The surface this nanobody covers, on a restriction endonuclease from Subdoligranulum sp. APC924/74, is made mostly of strands and loops, with some helix. It mixes hydrophobic side chains, charged groups and exposed backbone. Every structure and change in binding described here is a computer prediction, with no experiment behind it.

The target sequence: MQNKLAAVDAMDGHEFEYFCAELLKENGFVNVEVTQASGDFGVDVLAEKDGVTYAVQCKCYSDKVGNHAVQEATSGAQYYHRMVAVVLTNSTFTPAAIETAQKTNVLLWDREKLKEMMA

The starting nanobody: QVQLQESGGGLVQAGDSLRLSCTTSGSISSTFILGWFRQAPGEEREFGASINYDGLTNYADSVKGRFTISRDNAKNTVYLQMNSLKAEDTAVYYCAALDLRRPGAGSERSYWGQGTQVTVSS

In silico complex, binder last:
Amino acid sequence: MQNKLAAVDAMDGHEFEYFCAELLKENGFVNVEVTQASGDFGVDVLAEKDGVTYAVQCKCYSDKVGNHAVQEATSGAQYYHRMVAVVLTNSTFTPAAIETAQKTNVLLWDREKLKEMMA
Amino acid sequence: QVQLQESGGGLVQAGDSLRLSCTTSGSISSTFILGWFRQAPGEEREFGASINYDGLTNYADSVKGRFTISRDNAKNTVYLQMNSLKAEDTAVYYCAALDLRRPGAGSERSYWGQGTQVTVSS
């Protein structure tokens, strides 16, 4: 596990997006697509599981993920008509991001969630 | 803790319509996804329809165009209108509330009703 996480931490944003798409497929998500960057309103991956449709913003950071990622995920879910917005990161979230996600119904999948999905 | 109760199942003829209802034991958080799943004897439970708090819906291909999910947040009720029923629709229908913020896998973050039998004779 630690070697796999070190490899993830070394990824750039583009590599991380494709890694997340494959990780979702391995976790039973279907209809998984990496979106085009232009005009995508801050979401990187579309997916579905158990009848729920998702818009996923992927952030590979050394620092905590802030409030802007949550706002981007919300906007992307609206643009792509997805039931659920998600921010998925190899890191953790700031208190402001956590508060915003609770008020806007965004799911936050941090480093611990990422590890669960990789196991 | 969320409790769900389905009603409206029964025996009908192919081509008929049937409306299922599901009520909860109180208010459901706006973060839950509500849905209808079904299970025929000897088969795995399969997705039928889902709806979020804002009314956005999703359907399995096998029921799209024939089934309609809706919700009444004031009555804590979700409905499944089933039209043009086929023998293949025979199953126990389960209402579910999926709490996607809950840690864990699949069913551990979901609340389920006891189910209501729908039988479609040809």
């Amino acid at each position: 596990m630690q070697n796999k996480l070190a490899a993830v931490d070394a990824m750039d944003g583009h590599e991380f997006e494709y890694f997340c798409a494959e990780l979702l497929k391995e976790n039973g998500f279907v209809n998984v697509e990496v979106t085009q960057a232009s005009g995508d309103f801050g979401v990187d991956v579309l997916a579905e599981k158990d009848g729920v449709t998702y818009a996923v913003q992927c952030k590979c950071y050394s620092d905590k993920v802030g409030n802007h990622a949550v706002q981007e995920a919300t906007s992307g879910a609206q643009y792509y008509h997805r039931m659920v917005a998600v921010v998925l990161t190899n890191s953790t979230f700031t208190p402001a991001a956590i508060e915003t996600a609770q008020k806007t119904n965004v799911l936050l999948w941090d480093r611990e969630k990422l590890k669960e999905m990789m196991a | 803790q969320v409790q769900l109760q389905e009603s409206g199942g029964g025996l009908v003829q192919a081509g008929d319509s049937l409306r299922l209802s599901c009520t909860t034991s109180g208010s459901i958080s706006s973060t839950f996804i509500l849905g209808w799943f079904r299970q025929a004897p000897g088969e795995e439970r399969e997705f039928g329809a889902s709806i979020n708090y804002d009314g956005l819906t999703n359907y399995a291909d096998s029921v799209k165009g024939r089934f309609t999910i809706s919700r009444d947040n004031a009555k804590n009720t979700v409905y499944l209108q089933m039209n043009s029923l086929k023998a293949e629709d025979t199953a126990v229908y389960y209402c579910a509330a999926l709490d996607l913020r809950r840690p864990g896998a699949g069913s551990e973050r979901s609340y389920w009703g006891q189910g209501t039998q729908v039988t479609v004779s040809s």

Residues are numbered sequentially along each chain, without an antibody scheme. Each design swaps nanobody residues in the baseline, the best design so far.

## Positions 57 and 101

What do Thr57Leu in CDR2 and Arg101Val in CDR3 do together? Predicted affinity is far lower. Thr57 only grazes target Met83, but Arg101 hydrogen-bonds to the backbone of target Ala101 and Val106 and rests against Asn105 and Leu107. Valine's side chain cannot make such bonds, a plausible cause, though the swaps are not separated and the variant has no reliable pose.

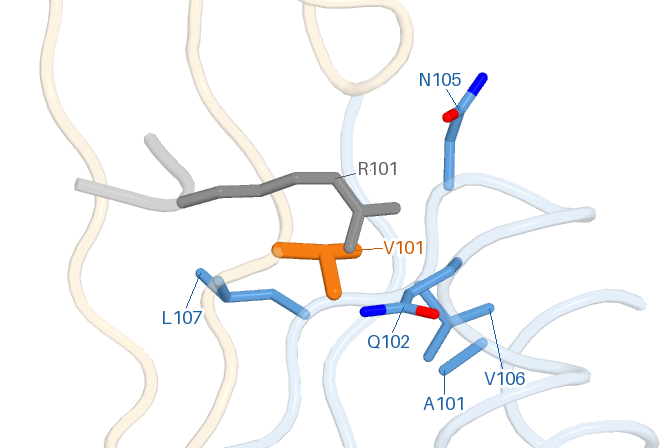
Arg101Val near target Ala101, Asn105, Val106 and Leu107, with the old side chain gray, the new one orange and the target's residues blue. Each close-up shows one of several predicted models, with close polar atoms joined by dashes; the text follows the consensus of the predictions, so the two can differ.

## Isoleucine at 58

How does Asn58Ile in CDR2 fare? It underperforms badly in silico. Asn58 hydrogen-bonds to target Glu48 and the backbone of Gly51, and touches Met83. Isoleucine has no polar group for those bonds, which may be why the nanobody docks differently, with Ile58 against target His81 and Arg82.

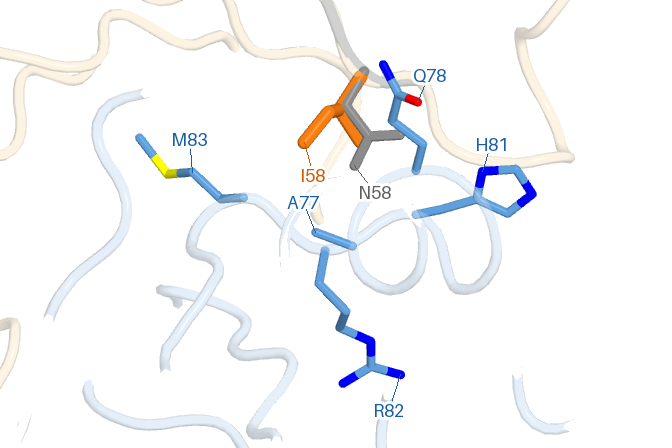
Asn58Ile near target His81, Arg82 and Met83, with the baseline overlaid on the variant's pose.

## Phenylalanine at 57

Does Thr57Phe in CDR2 make a difference? Predicted affinity is essentially unchanged, and the baseline stays. The ring skims target Met83 just as threonine does, suggesting a peripheral position. Nearby, Asn58 gains contact with target Thr53, while Leu56 leaves target His81 and Arg82.

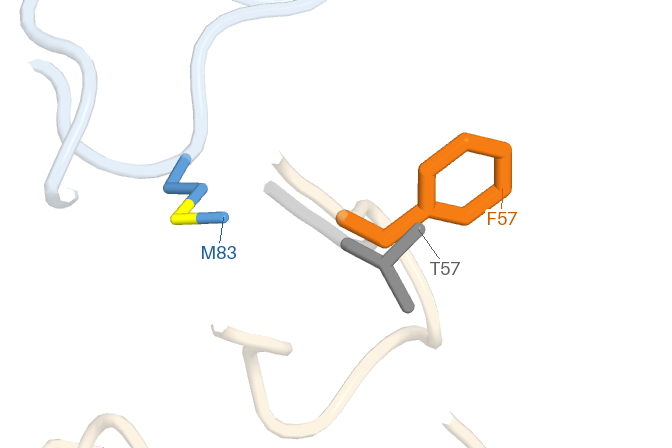
Thr57Phe beside target Met83.

## Positions 52 and 53

What about Asn52Ser with Tyr53Thr, both in CDR2? The pair is predicted to boost binding and becomes the baseline. Serine sits against target Met83 as asparagine does, neither residue at 53 holds a lasting contact, and Leu56 loses target Arg82. Smaller side chains may suit this loop, but the contacts neither explain the gain nor assign it to one swap.

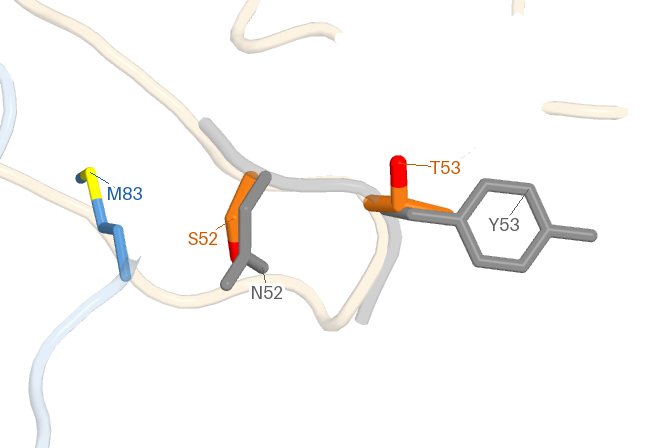
Asn52Ser and Tyr53Thr with target Met83.

## Positions 52 and 106

What follows from Ser52Asp in CDR2 plus Gly106Arg in CDR3? They are expected to hurt greatly, and the variant cannot be placed with confidence. In the baseline, Ser52 meets target Met83 and Gly106 brushes target Lys113. A charge beside methionine and an arginine near lysine could each be costly.

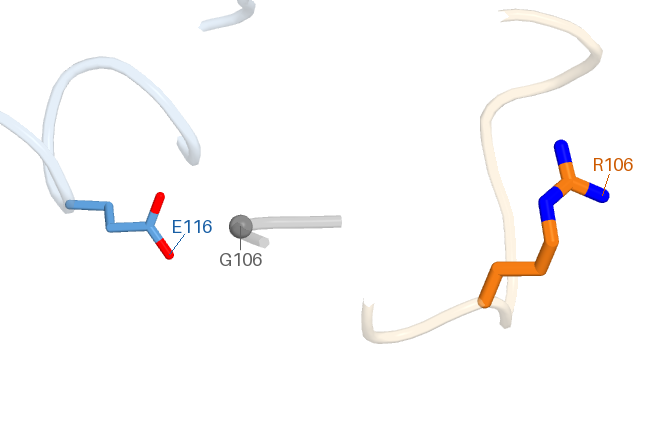
Gly106Arg near target Glu116, with the variant overlaid on the baseline's pose.

## Positions 28 and 31

How does CDR1 take Ile28Ser and Thr31Asp? Predicted affinity is much lower. Position 28 has no persistent target contact either way, but Thr31 lies against target Asn105 and aspartate does not. The pose shifts, and Ile33 loses target Val84. Either swap might unsettle the loop.

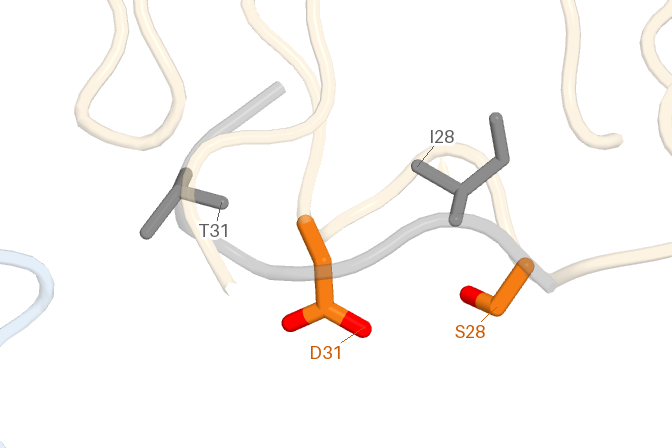
Thr31Asp and Ile28Ser in overlaid structures, with no target residue near enough to draw.

## Aspartate at 52

What does Ser52Asp do alone? It is predicted to diminish binding sharply, even without Gly106Arg. Aspartate gives up the contact with target Met83, probably because a carboxylate is costly to bury against a hydrophobic side chain. As the nanobody shifts, Thr31 and Ile33 lose target Asn105 and Val84, and framework Phe37 slides from target Asp50 onto Gly51, Val52 and Met83.

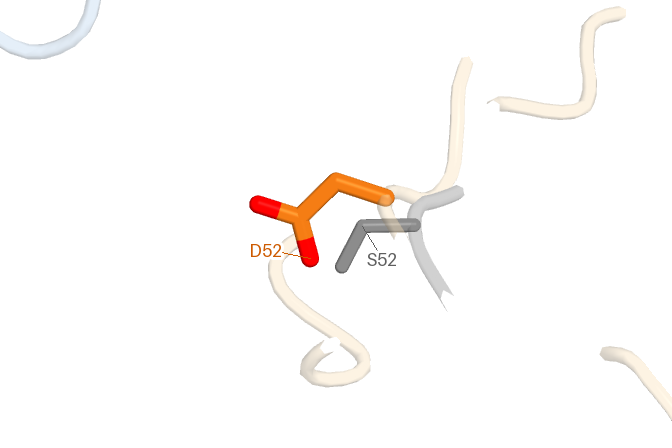
Ser52Asp in overlaid structures, with no target residue in drawing range.

## Valine at 56

Where does Leu56Val in CDR2 land? It underperforms the baseline in silico. Leucine reaches target His81, whereas valine lies against Met83, and Ile33 loses target Val84. Both side chains are hydrophobic, so length or shape seems to matter along this target loop.

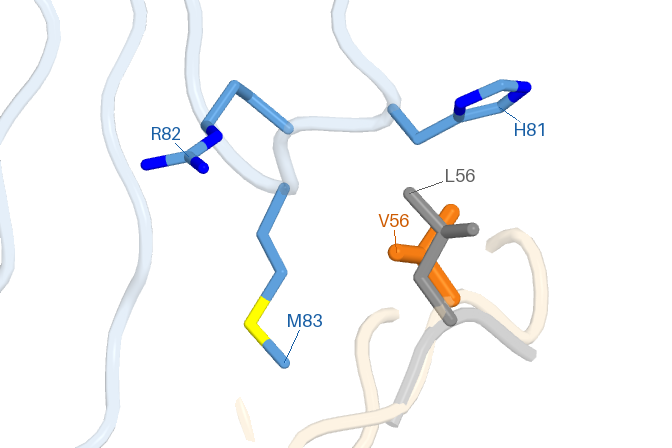
Leu56Val with target His81, Arg82 and Met83.

## Positions 51 and 98

What comes of pairing Ile51Met in CDR2 with Leu98Arg in CDR3? Predicted affinity falls steeply, and no dependable pose emerges. Ile51 has only a glancing contact with target Met83, while Leu98 rests on target Val52. Putting a charge into that hydrophobic contact is the likelier problem, though this design cannot separate the two.

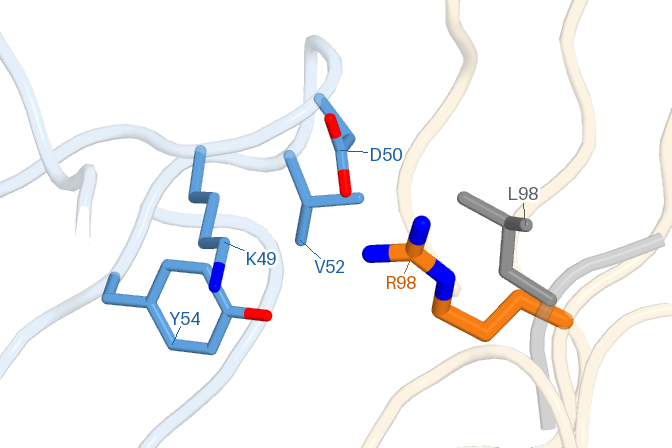
Leu98Arg overlaid on the baseline's pose, near target Lys49, Asp50, Val52 and Tyr54.

## Tryptophan at 58

How does Asn58Trp compare with the baseline? It is expected to hurt severely. The bulky ring probably cannot reproduce asparagine's hydrogen bonds to target Glu48 and Gly51, though the variant's placement is too uncertain to show new contacts.

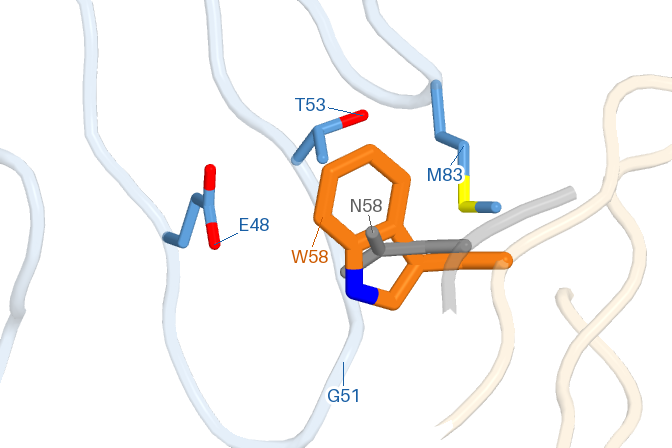
Asn58Trp with target Glu48, Gly51, Thr53 and Met83.

## Serine at 58

And Asn58Ser? Predicted affinity is lower. Serine is polar but apparently too short: the hydrogen bonds to target Glu48 and Gly51 give way to faint contact with Gly51 and Met83. Thr31 also comes off target Asn105.

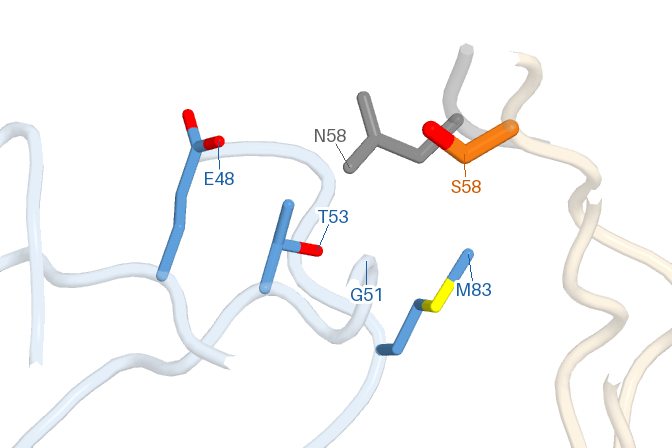
Asn58Ser beside target Glu48, Gly51, Thr53 and Met83.

## Isoleucine at 58, with Ser52 and Thr53

What does Asn58Ile do on the current baseline? It underperforms in silico here too. The hydrogen bonds to target Glu48 and Gly51 disappear, and the nanobody adopts another pose, with Ile58 on target Ala77 and Gln78. Together, the swaps at 58 suggest that both asparagine's reach and its polarity matter.

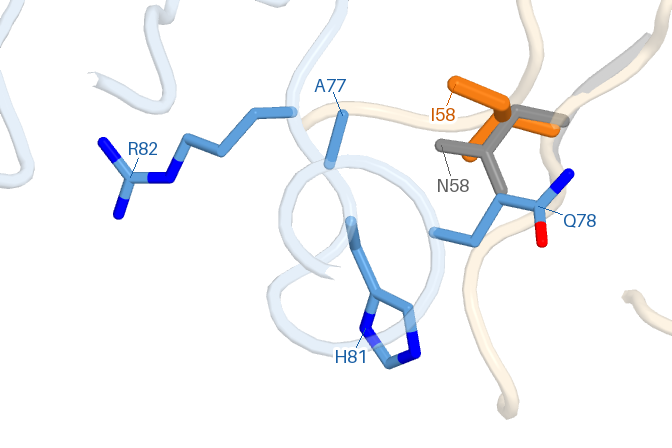
Asn58Ile near target Ala77, Gln78, His81 and Arg82, with the baseline overlaid on the variant's pose.

## Arginine at 98

What happens with Leu98Arg by itself? It is predicted to diminish binding greatly, so Ile51Met is not needed for a large loss. Leucine makes a hydrophobic match with target Val52, where a long, charged arginine likely fits poorly. There is no trustworthy pose to confirm this.

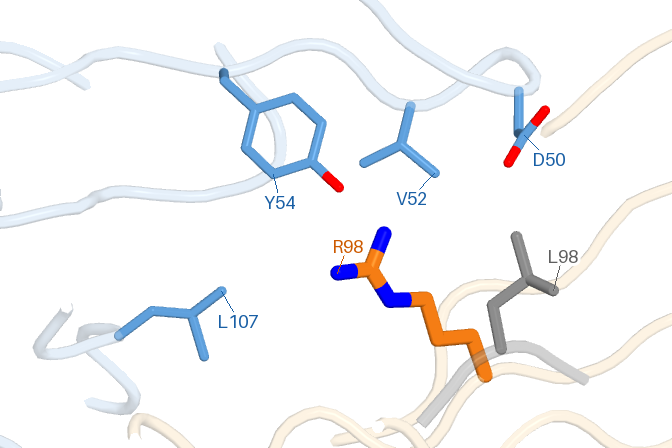
Leu98Arg overlaid on the baseline's pose, near target Asp50, Val52, Tyr54 and Leu107.

## Positions 29 and 32

Do Ser29Ile and Phe32Tyr in CDR1 change the picture? The design underperforms by a wide margin in silico. Neither position keeps a stable target contact before or after, yet the pose moves: Thr31 leaves target Asn105, and Pro103 in CDR3 meets target Phe29 and Trp109. An indirect effect on loop shape is possible.

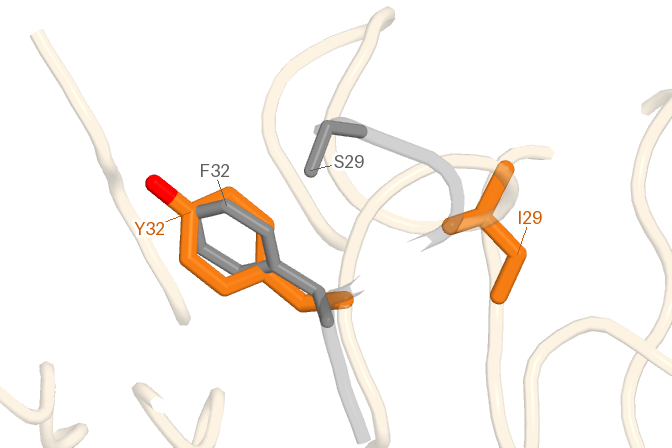
Ser29Ile and Phe32Tyr in overlaid structures, with no target residue close enough to show.

## Positions 33 and 50

What is the effect of Ile33Trp in CDR1 with Ser50Glu in CDR2? Predicted affinity is far lower, with no convincing pose. Ile33 nestles among target Val52, Met83 and Val84, and Ser50 hydrogen-bonds to the backbone of target Gly51. Tryptophan may crowd that patch, and glutamate may lose the bond or repel target Asp50. Either could be responsible.

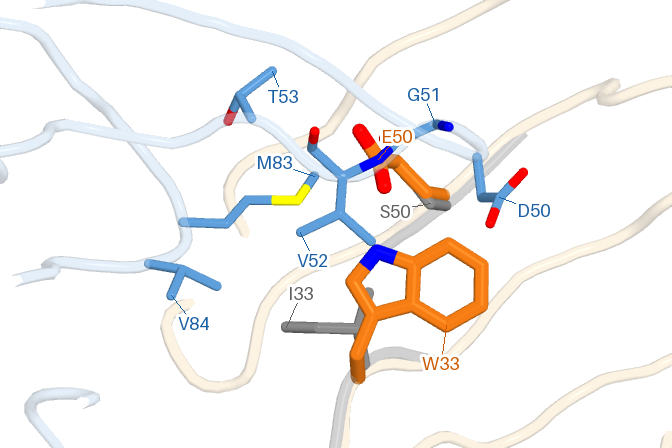
Ile33Trp and Ser50Glu overlaid on the baseline's pose, near target Asp50, Gly51, Val52, Met83 and Val84.

## Tyrosine at 109

How does Arg109Tyr in CDR3 perform? It is predicted to boost binding substantially and joins the baseline. Arginine has no consistent target contact, whereas tyrosine hydrogen-bonds to the backbone of target Asp50 and lies against Asp50 and Val52. A ring with a polar tip appears well suited to this mixed surface.

The pose also adjusts, engaging more of CDR3. The backbone of Ala105 hydrogen-bonds to target Trp109, while Ser107 touches target Phe29 and hydrogen-bonds to target Lys49.

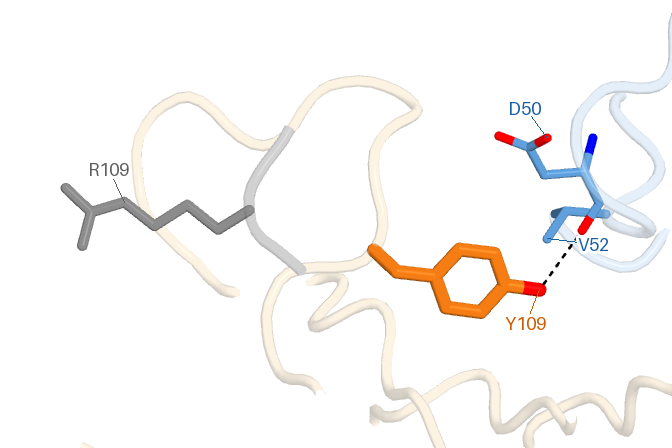
Arg109Tyr near target Asp50 and Val52, with the earlier binder overlaid on the variant's pose.

## Isoleucine at 29

What does Ser29Ile in CDR1 do on its own? It is expected to help, and it is kept. Neither serine nor isoleucine steadily touches the target, so the contacts offer no explanation. The result casts suspicion on Phe32Tyr in the earlier pair, although the baseline has changed in between.

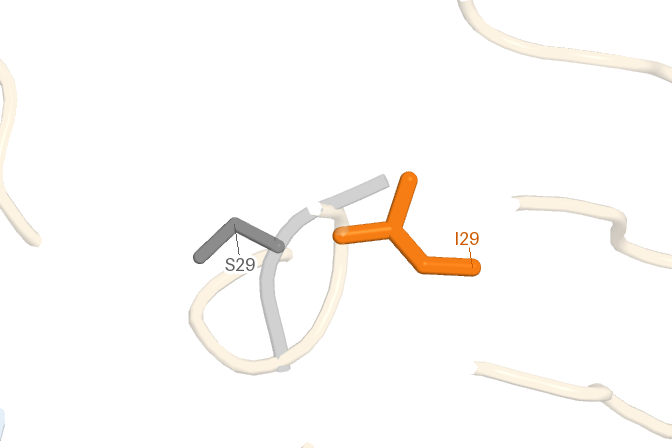
Ser29Ile, with no target residue near enough to draw.

## What this target wants

The best design overall carries Ser29Ile, Asn52Ser, Tyr53Thr and Arg109Tyr. It far outperforms the start in silico, and its interface is predicted with confidence.

Its sequence: QVQLQESGGGLVQAGDSLRLSCTTSGSIISTFILGWFRQAPGEEREFGASISTDGLTNYADSVKGRFTISRDNAKNTVYLQMNSLKAEDTAVYYCAALDLRRPGAGSEYSYWGQGTQVTVSS

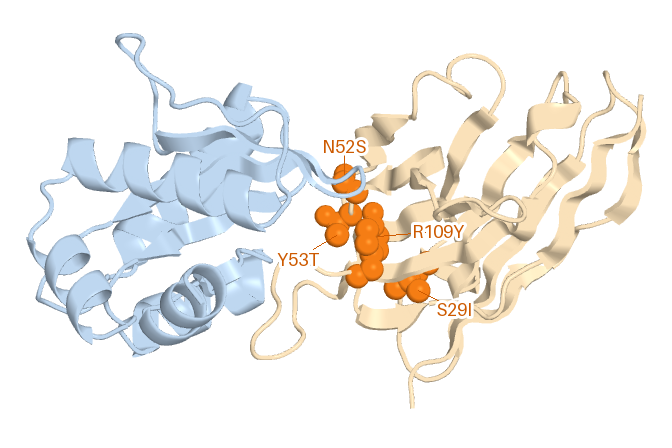
The whole final complex, with the target pale blue, the nanobody pale orange and the side chains that differ from the start as orange spheres.

The predictions favor a binder that hydrogen-bonds along the target's stretch from Glu48 to Gly51. That means asparagine at 58 for target Glu48 and Gly51, and tyrosine at 109 for the target Asp50 backbone, supported by the nanobody's Ser50 and Ser107. Framework Phe37 and Phe47 cover the same turn. Elsewhere, Arg101 supplies hydrogen bonds, in the final model to target Gln102 and Asn105.

They also favor aliphatic side chains over the hydrophobic patch: Leu98 on target Val52, Ile33 on target Met83 and Val84, Leu100 on target Val84 and Leu107, and Leu56 reaching target His81 and Met83. A small, neutral serine at 52, paired with threonine at 53, suits CDR2, and isoleucine is preferred at 29 without any steady contact.

The swaps they disfavor put charge against hydrophobic residues, as at 52 and 98, shorten Leu56, or replace Asn58. Changes in CDR1 also call for care, since predicted affinity can move either way even at positions that make no lasting contact with the target.